Q: Which surface of the target does this nanobody cover?

A: It covers an acidic helix and the neighboring strand edge of a DUF3194 domain-containing protein from Methanobrevibacter, along with the hydrophobic patch between them. All structures and binding effects here are computational predictions, not measurements.

Q: The target sequence is: MEAKLKKLTQEDIDDISDFFAGVIDKKIASSVKSQKEILAMDIDIEVAYNDENEELMVDVDVDITTDELSNLSDEKVNQLIEDSYVELDEYINDNYRK

The starting nanobody is: EVQLQASGGGLVQAGGSLRLSCAASGSNFYVLAMAWYRQSPGKERELVAKSRLSFVNYADSVKGRFTISNDAAKNTVDLQMNSLKPEDTAVYYCNALVSPEPYDFANAESVWGQGTQVTVSS

Co-folded model of the target and the binder:
């Protein structure tokens, strides 16, 4: 099944990036018992839109450092990122489809 | 029941290209996403590329070299793999997220295809 996107502006692309970063941040924050477990976190999101084929690409790189007592594994982080992608797909489908 | 049929693997020289294809079949289902994963010996299965309802995403290691595309009418997804490297050697698996209702992620199920070997020689 294929969604048809409206023509995206730069403002739309920025909004998509901000939404996705917020979802990732919230899901990771909610997955730990204390914010002190997270020593450092960088979320780098790339959003690119190709007008020719109307294809949107959204990639993320999350670099997170936790203390040694944290239960937040790489595997759990990868699952949280995928859950965030599902929310993003729903958000885009609801707000940017024709 | 939904079943996935994958094809297109094989042996290729470094720098070469391959195209993988995967088709979902069955009745009374909607495809919400289709993806390619891969697994090398001794490593965990990793996402390569995923074609979602509204956008695509790629693993960093394949970005710019691989292109995922779908044909929603045929419920197929292809992975065009260019500039292949020996580290791309793996068993590649097709995955589909399907649901009995359109846009219903809450009731969606993940379905896996059989793996296909891709071997890139140096």
């Amino acid at each position: 099944m294929e969604a048809k996107l409206k023509k995206l502006t730069q403002e739309d692309i920025d909004d998509i990036s901000d939404f996705f970063a917020g979802v990732i941040d919230k899901k990771i924050a909610s997955s730990v018992k204390s914010q002190k477990e997270i020593l450092a976190m960088d979320i780098d999101i790339e959003v690119a839109y190709n007008d020719e084929n109307e294809e949107l690409m959204v990639d993320v790189d999350v670099d997170i450092t936790t203390d040694e007592l944290s239960n937040l594994s790489d595997e759990k982080v990868n699952q949280l990122i995928e859950d965030s992608y599902v929310e993003l797909d729903e958000y885009i489908n609801d707000n940017y489809r024709k | 029941e939904v079943q996935l049929q994958a094809s297109g693997g094989g042996l290729v020289q470094a720098g070469g290209s391959l195209r993988l294809s995967c088709a979902a079949s069955g009745s009374n289902f909607y495809v919400l996403a289709m993806a390619w994963y891969r697994q090398s010996p001794g490593k965990e299965r990793e996402l390569v590329a995923k074609s979602r309802l509204s956008f695509v995403n790629y693993a960093d290691s394949v970005k710019g070299r691989f292109t995922i595309s779908n044909d929603a009418a045929k419920n197929t997804v292809d992975l065009q793999m260019n500039s292949l490297k020996p580290e791309d050697t793996a068993v590649y698996y097709c995955n589909a997220l399907v649901s009995p209702e359109p846009y219903d992620f809450a009731n969606a199920e993940s379905v896996w295809g059989q793996g296909t070997q891709v071997t890139v020689s140096s």

Numbering each chain sequentially, without an antibody scheme, how do they meet?

A: The binder's CDR2 pairs with the target strand at Leu56 and Val58, and also meets the target helix from Glu82 to Ile92. CDR3 rests against that helix, while binder framework Lys63 forms salt bridges with target Glu46 and Asp59. Each trial modifies the working design, meaning the best so far, and is compared with it.

Q: What does F55Y do in CDR2?

A: It is predicted to be harmful. Binder Phe55 lies among target Leu56, Val58, Tyr85, Leu88, Asp89 and Ile92. Tyrosine keeps these neighbors and hydrogen-bonds to Asp89 and the Tyr85 backbone, but binder Leu53 and Ser54 lose their backbone bonds to target Asp89. Accommodating the hydroxyl may disturb the loop, and Phe55 stays.

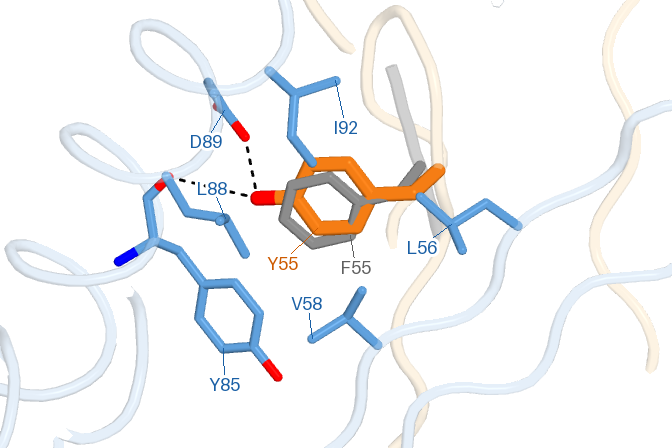
F55Y near target Tyr85 and Asp89, with the old side chain gray, the new one orange and target residues blue. Dashes in these pictures mark polar contacts in a single prediction; the text counts only contacts that most of the models share.

Q: What about L53Q with V56D, in the same loop?

A: The modelled interaction gets weaker, and the binder sits differently. Binder residue 53 trades target Met1 and Asp89 for a backbone bond to Asp25. Binder residue 56 loses its packing against target Glu55 and Met57 and its backbone pairing with Leu56 and Val58. Aspartate may suit an acidic strand edge poorly, though either substitution could be responsible.

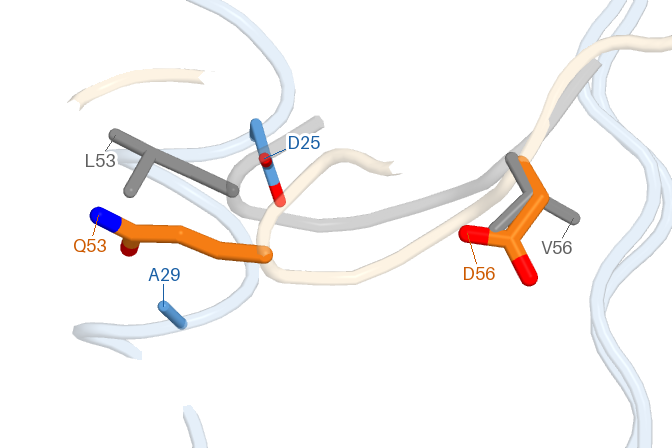
L53Q and V56D near target Asp25 and Ala29, with the old binder overlaid on the new pose.

Q: And F55N?

A: The calculation strongly disfavors it and finds no reliable placement for the binder. Small, polar asparagine probably cannot replace the phenyl ring against target Leu56, Val58, Leu88 and Ile92.

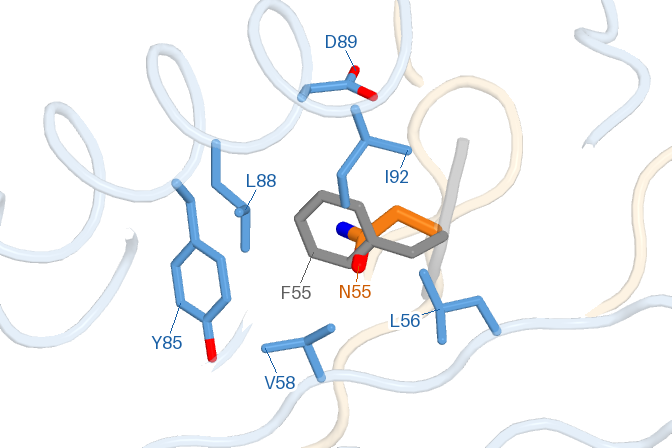
F55N overlaid on the earlier pose, among target Leu56, Val58, Tyr85 and Ile92.

Q: How does F55R fare alongside N57F, also in CDR2?

A: The modelled interface deteriorates sharply, leaving the arrangement uncertain. Both original residues lean against target Tyr85. Burying arginine's charge in the hydrophobic patch is a plausible cost, but its effect is not isolated.

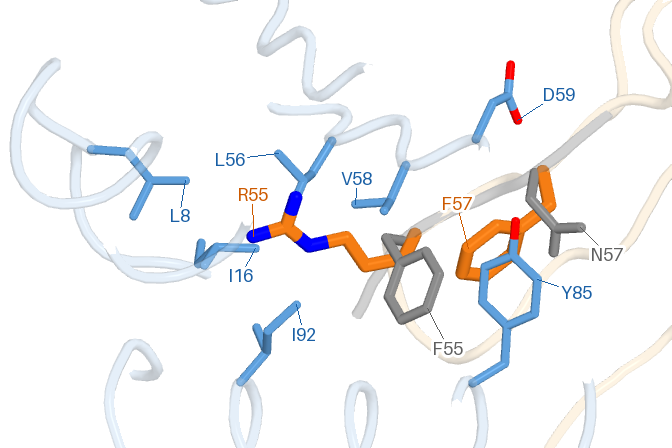
F55R and N57F overlaid on the earlier pose, near target Leu56, Val58, Asp59 and Tyr85.

Q: What happens with Y30L in CDR1?

A: It is expected to reduce affinity. Neither tyrosine nor leucine consistently touches the target here, so the contacts do not explain the loss.

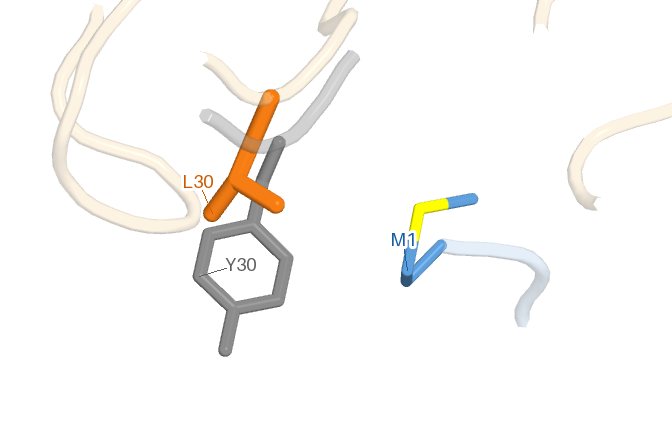
Y30L, shown with target Met1.

Q: What about N57W together with Y103V in CDR3?

A: This pair is predicted to be very harmful, and no dependable complex emerges. In the working design, binder Asn57 meets target Tyr85, while binder Tyr103 rests on target Asn93 and hydrogen-bonds to Arg97. Tryptophan might crowd the helix, although the blame cannot be divided.

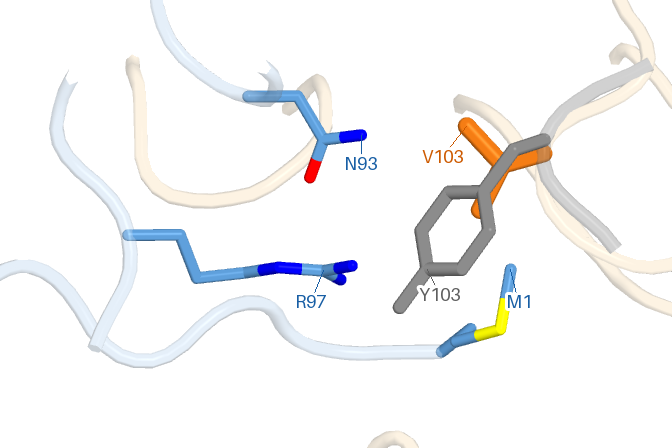
Y103V overlaid on the earlier pose, near target Asn93 and Arg97.

Q: How do Y30W and L32P affect CDR1?

A: Together they are predicted to be harmless, but bring no gain and are not kept. Binder residue 30 still has no lasting contact, and residue 32 still only grazes target Asp89. A like-charge encounter between binder Asp60 and target Asp61 disappears without evident benefit.

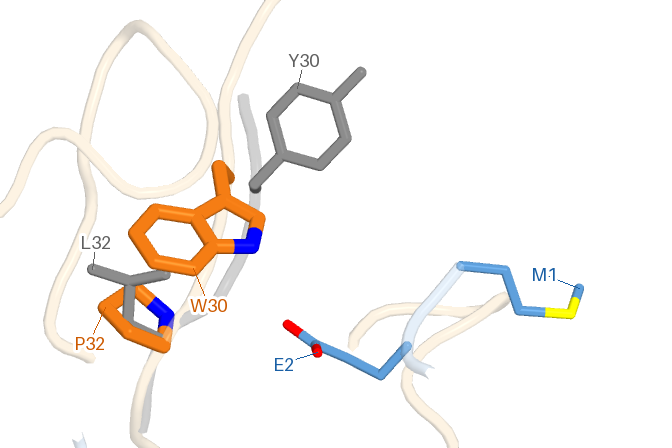
Y30W and L32P, shown with target Met1 and Glu2.

Q: And S54I with N57Y in CDR2?

A: The modelled interaction gets much weaker, with no trustworthy binding geometry. Binder Ser54 hydrogen-bonds to target Asp89 through both backbone and side chain. Isoleucine removes that hydroxyl, and both substitutions add bulk near the helix, so either change could matter.

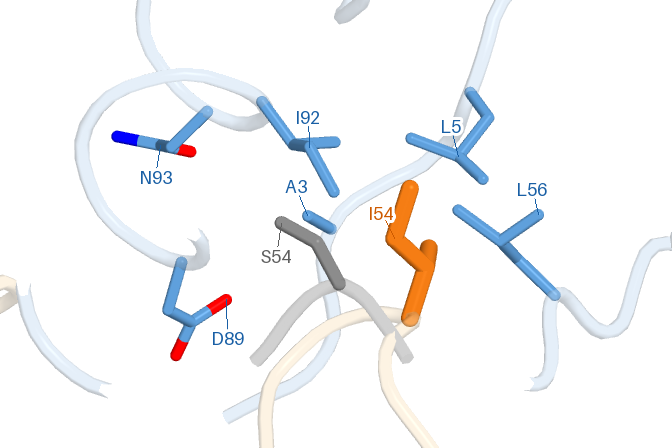
S54I overlaid on the earlier pose, near target Asp89, Ile92 and Asn93.

Q: What comes of S54D with F55R?

A: A large drop in affinity is expected, and the binder's position is unresolved. In the earlier arrangement, the new aspartate would face target Asp89 and the arginine would enter the hydrophobic patch. Both charges seem poorly placed.

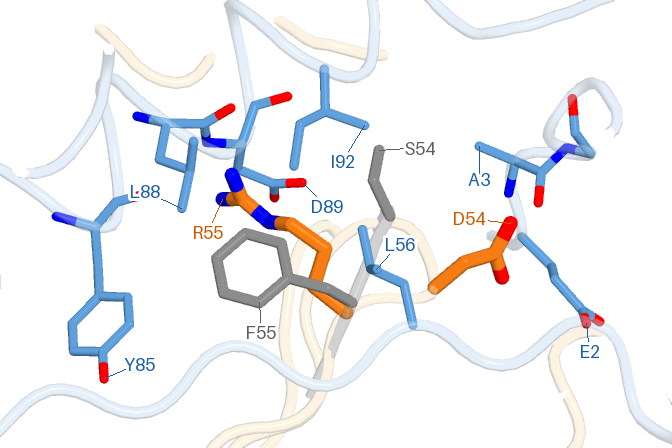
S54D and F55R overlaid on the earlier pose, near target Leu56, Tyr85 and Asp89.

Q: How about R52I with L53P, also in CDR2?

A: They are heavily disfavored by the calculation, which yields no convincing complex. Isoleucine cannot reproduce the salt bridge from binder Arg52 to target Glu82. Proline lacks a backbone NH, so it may also break the bond from binder Leu53 to target Asp89.

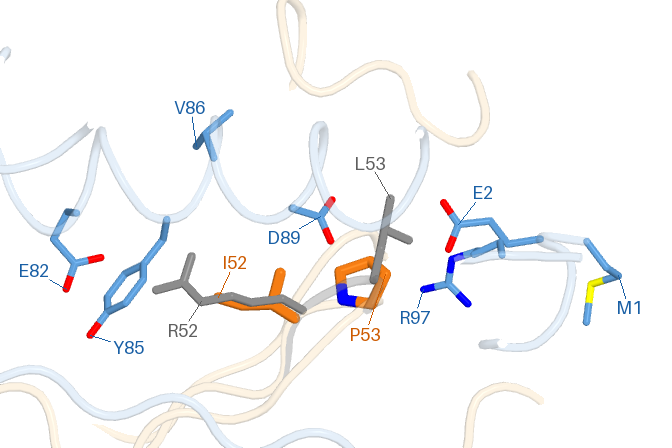
R52I and L53P near target Glu82, Tyr85 and Asp89.

Q: What does Y103F do?

A: Predicted affinity is essentially unchanged, so tyrosine stays. Phenylalanine gives up the hydrogen bond to target Arg97 but lies against both Asn93 and Arg97, suggesting that the hydroxyl contributes little.

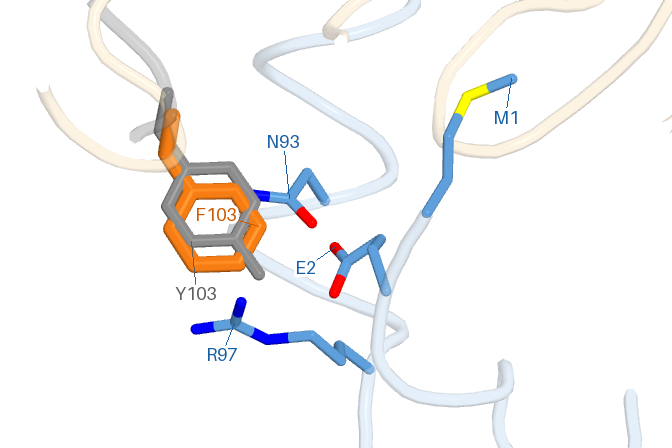
Y103F near target Asn93 and Arg97.

Q: And Y103I?

A: The modelled interface improves, and Y103I enters the working design. Isoleucine only brushes target Asn93 and Arg97, where tyrosine makes closer contact. The contacts do not explain the gain, but an aromatic ring appears unnecessary here.

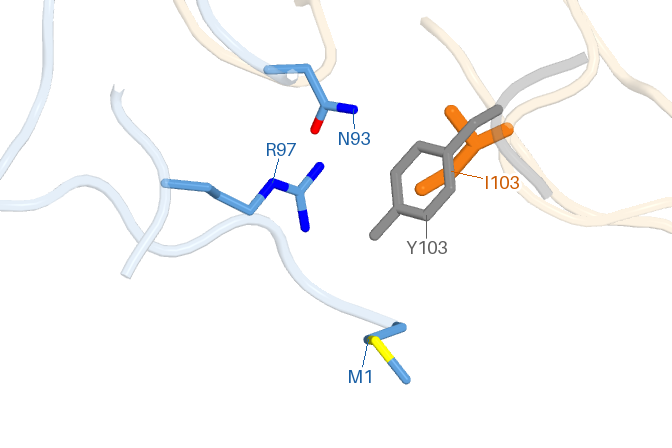
Y103I near target Asn93 and Arg97.

Q: On that background, what about R52W with F55R?

A: The combination is predicted to be very harmful, with no settled placement. It removes both the positive charge facing target Glu82 and the ring in the hydrophobic patch. Either loss could account for the result.

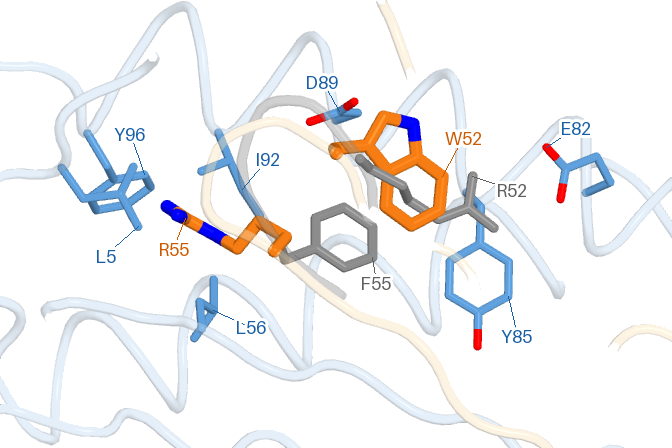
R52W and F55R overlaid on the earlier pose, near target Glu82, Tyr85 and Ile92.

Q: How does R52I fare with F55Y?

A: The modelled interaction gets weaker. Binder Ile52 touches target Glu82 and Tyr85 without a salt bridge. Binder Tyr55 hydrogen-bonds to target Asp89 and Arg97, while binder Leu53 and Ser54 lose their bonds to that aspartate. This echoes F55Y alone, suggesting that the hydroxyl competes with the loop for target Asp89.

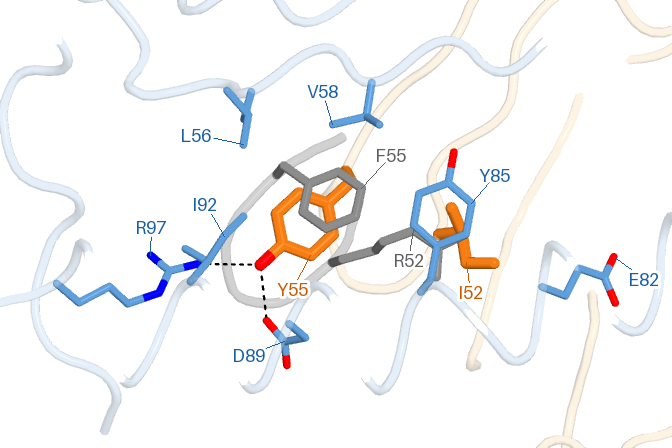
R52I and F55Y near target Glu82, Tyr85, Asp89 and Arg97.

Q: What about F105Y and S110D, both in CDR3?

A: They are predicted to be helpful, and both join the working design. Binder Tyr105 keeps phenylalanine's packing against target Val86 and Glu90, and adds packing and a hydrogen bond with Asp89. Binder Ser54 also gains a bond to target Asn93. Binder Asp110 has no persistent contact, so tyrosine is the likelier contributor, though this trial cannot separate them.

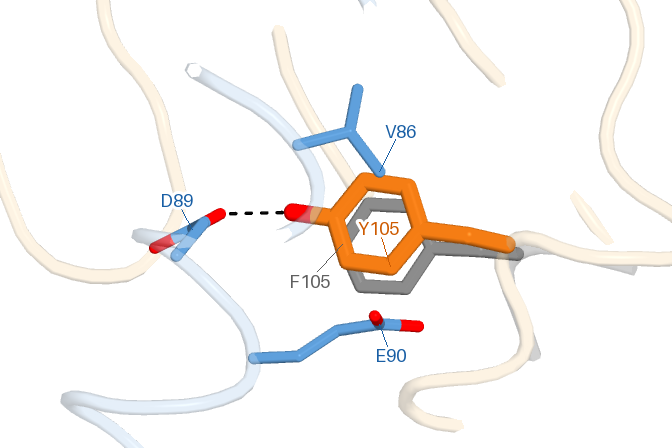
F105Y near target Val86, Asp89 and Glu90.

Q: What does Y105L then do?

A: The modelled interface deteriorates, so Tyr105 stays. Leucine touches only target Glu90, losing Val86 and Asp89, and the hydrogen bonds of binder Ser54 rearrange. A ring probably spans this part of the helix better than a shorter aliphatic chain.

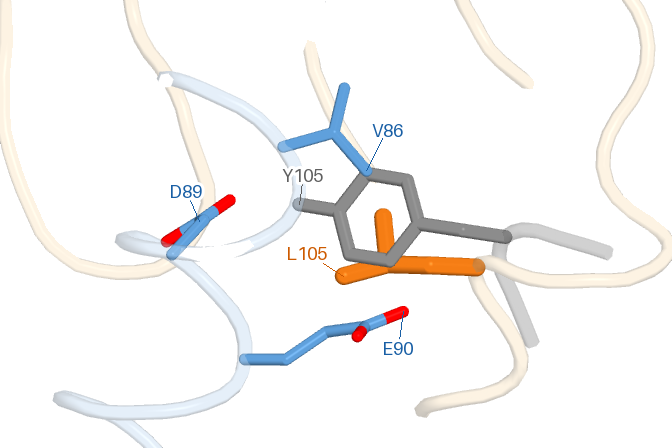
Y105L near target Val86, Asp89 and Glu90.

Q: And L53I?

A: The calculation treats it as neutral, and leucine is retained. Isoleucine loses the packing against target Asn93 but keeps the backbone bond to Asp89, which may be this position's main contribution.

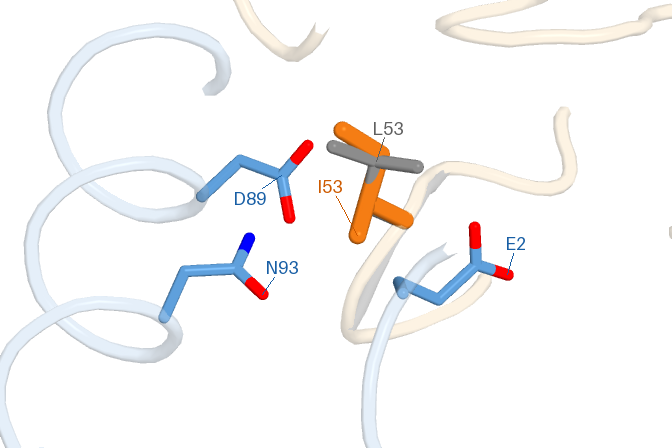
L53I near target Asp89 and Asn93.

Q: What happens with V56M?

A: It is expected to reduce affinity greatly, and the binder can no longer be placed with confidence. Binder Val56 pairs with the target strand while resting against Glu55 and Met57. Beta-branched valine favors a strand conformation, which longer, flexible methionine may support less well.

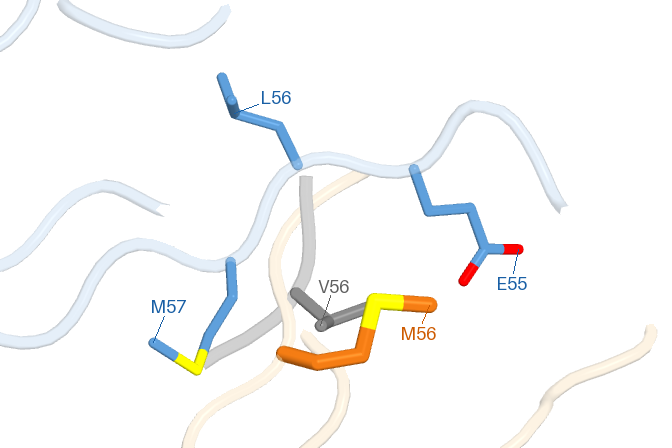
V56M near target Glu55, Leu56 and Met57.

Q: How about S54I with V56Y?

A: The modelled interaction gets far weaker, with no clear docking arrangement. Binder residue 54 loses the hydroxyl that bonds to target Asp89 and Asn93, and a large ring replaces the strand-pairing valine. Either could be costly.

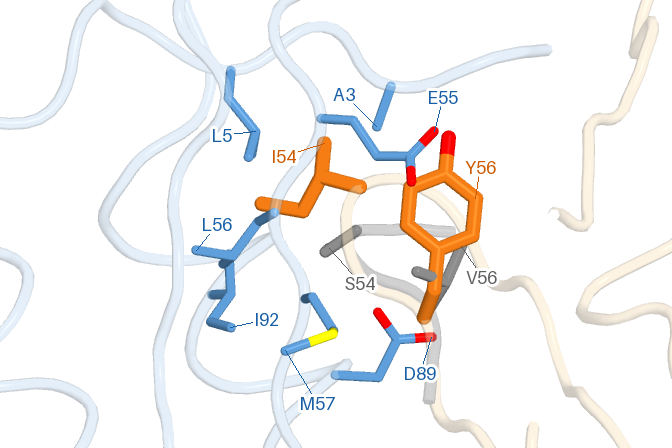
S54I and V56Y overlaid on the earlier pose, near target Glu55, Met57 and Asp89.

Q: Which design is best overall?

A: The one carrying Y103I, F105Y and S110D. The calculation favors it by a wide margin over the start, and its interface is confidently predicted.

Its sequence is: EVQLQASGGGLVQAGGSLRLSCAASGSNFYVLAMAWYRQSPGKERELVAKSRLSFVNYADSVKGRFTISNDAAKNTVDLQMNSLKPEDTAVYYCNALVSPEPIDYANAEDVWGQGTQVTVSS

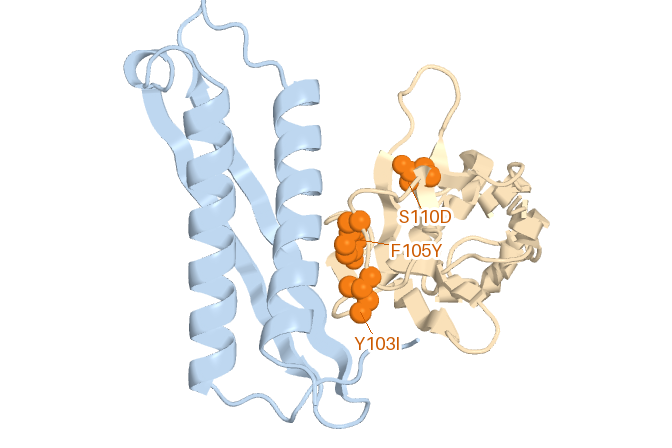
The final complex, with the target pale blue, the binder pale orange and side chains that differ from the start as orange spheres.

Q: What does this target want from a binder?

A: The predictions favor an interface carried by CDR2. Binder Phe55 supplies a nonpolar ring for the patch between helix and strand, binder Val56 a compact residue for strand pairing, and binder Ser54 a small hydroxyl side chain for target Asp89 and Asn93. Positive charges complement the acidic surroundings, with binder Lys50 and Arg52 at target Glu82, and binder Lys63 at target Glu46 and Asp59. Of these binder positions, only 55 and 56 are tested singly. In CDR3, the predictions favor isoleucine over an aromatic residue at 103, and tyrosine across the helix at 105, accompanied by Asp110, whose role is unclear.

They disfavor added polarity at binder position 55, methionine at 56, and leucine at 30 or 105. Paired substitutions also caution, less directly, against removing binder Arg52 or enlarging residues 54 and 57. A new hydrogen bond to target Asp89 appears favorable when it leaves CDR2's existing bonds to that residue intact.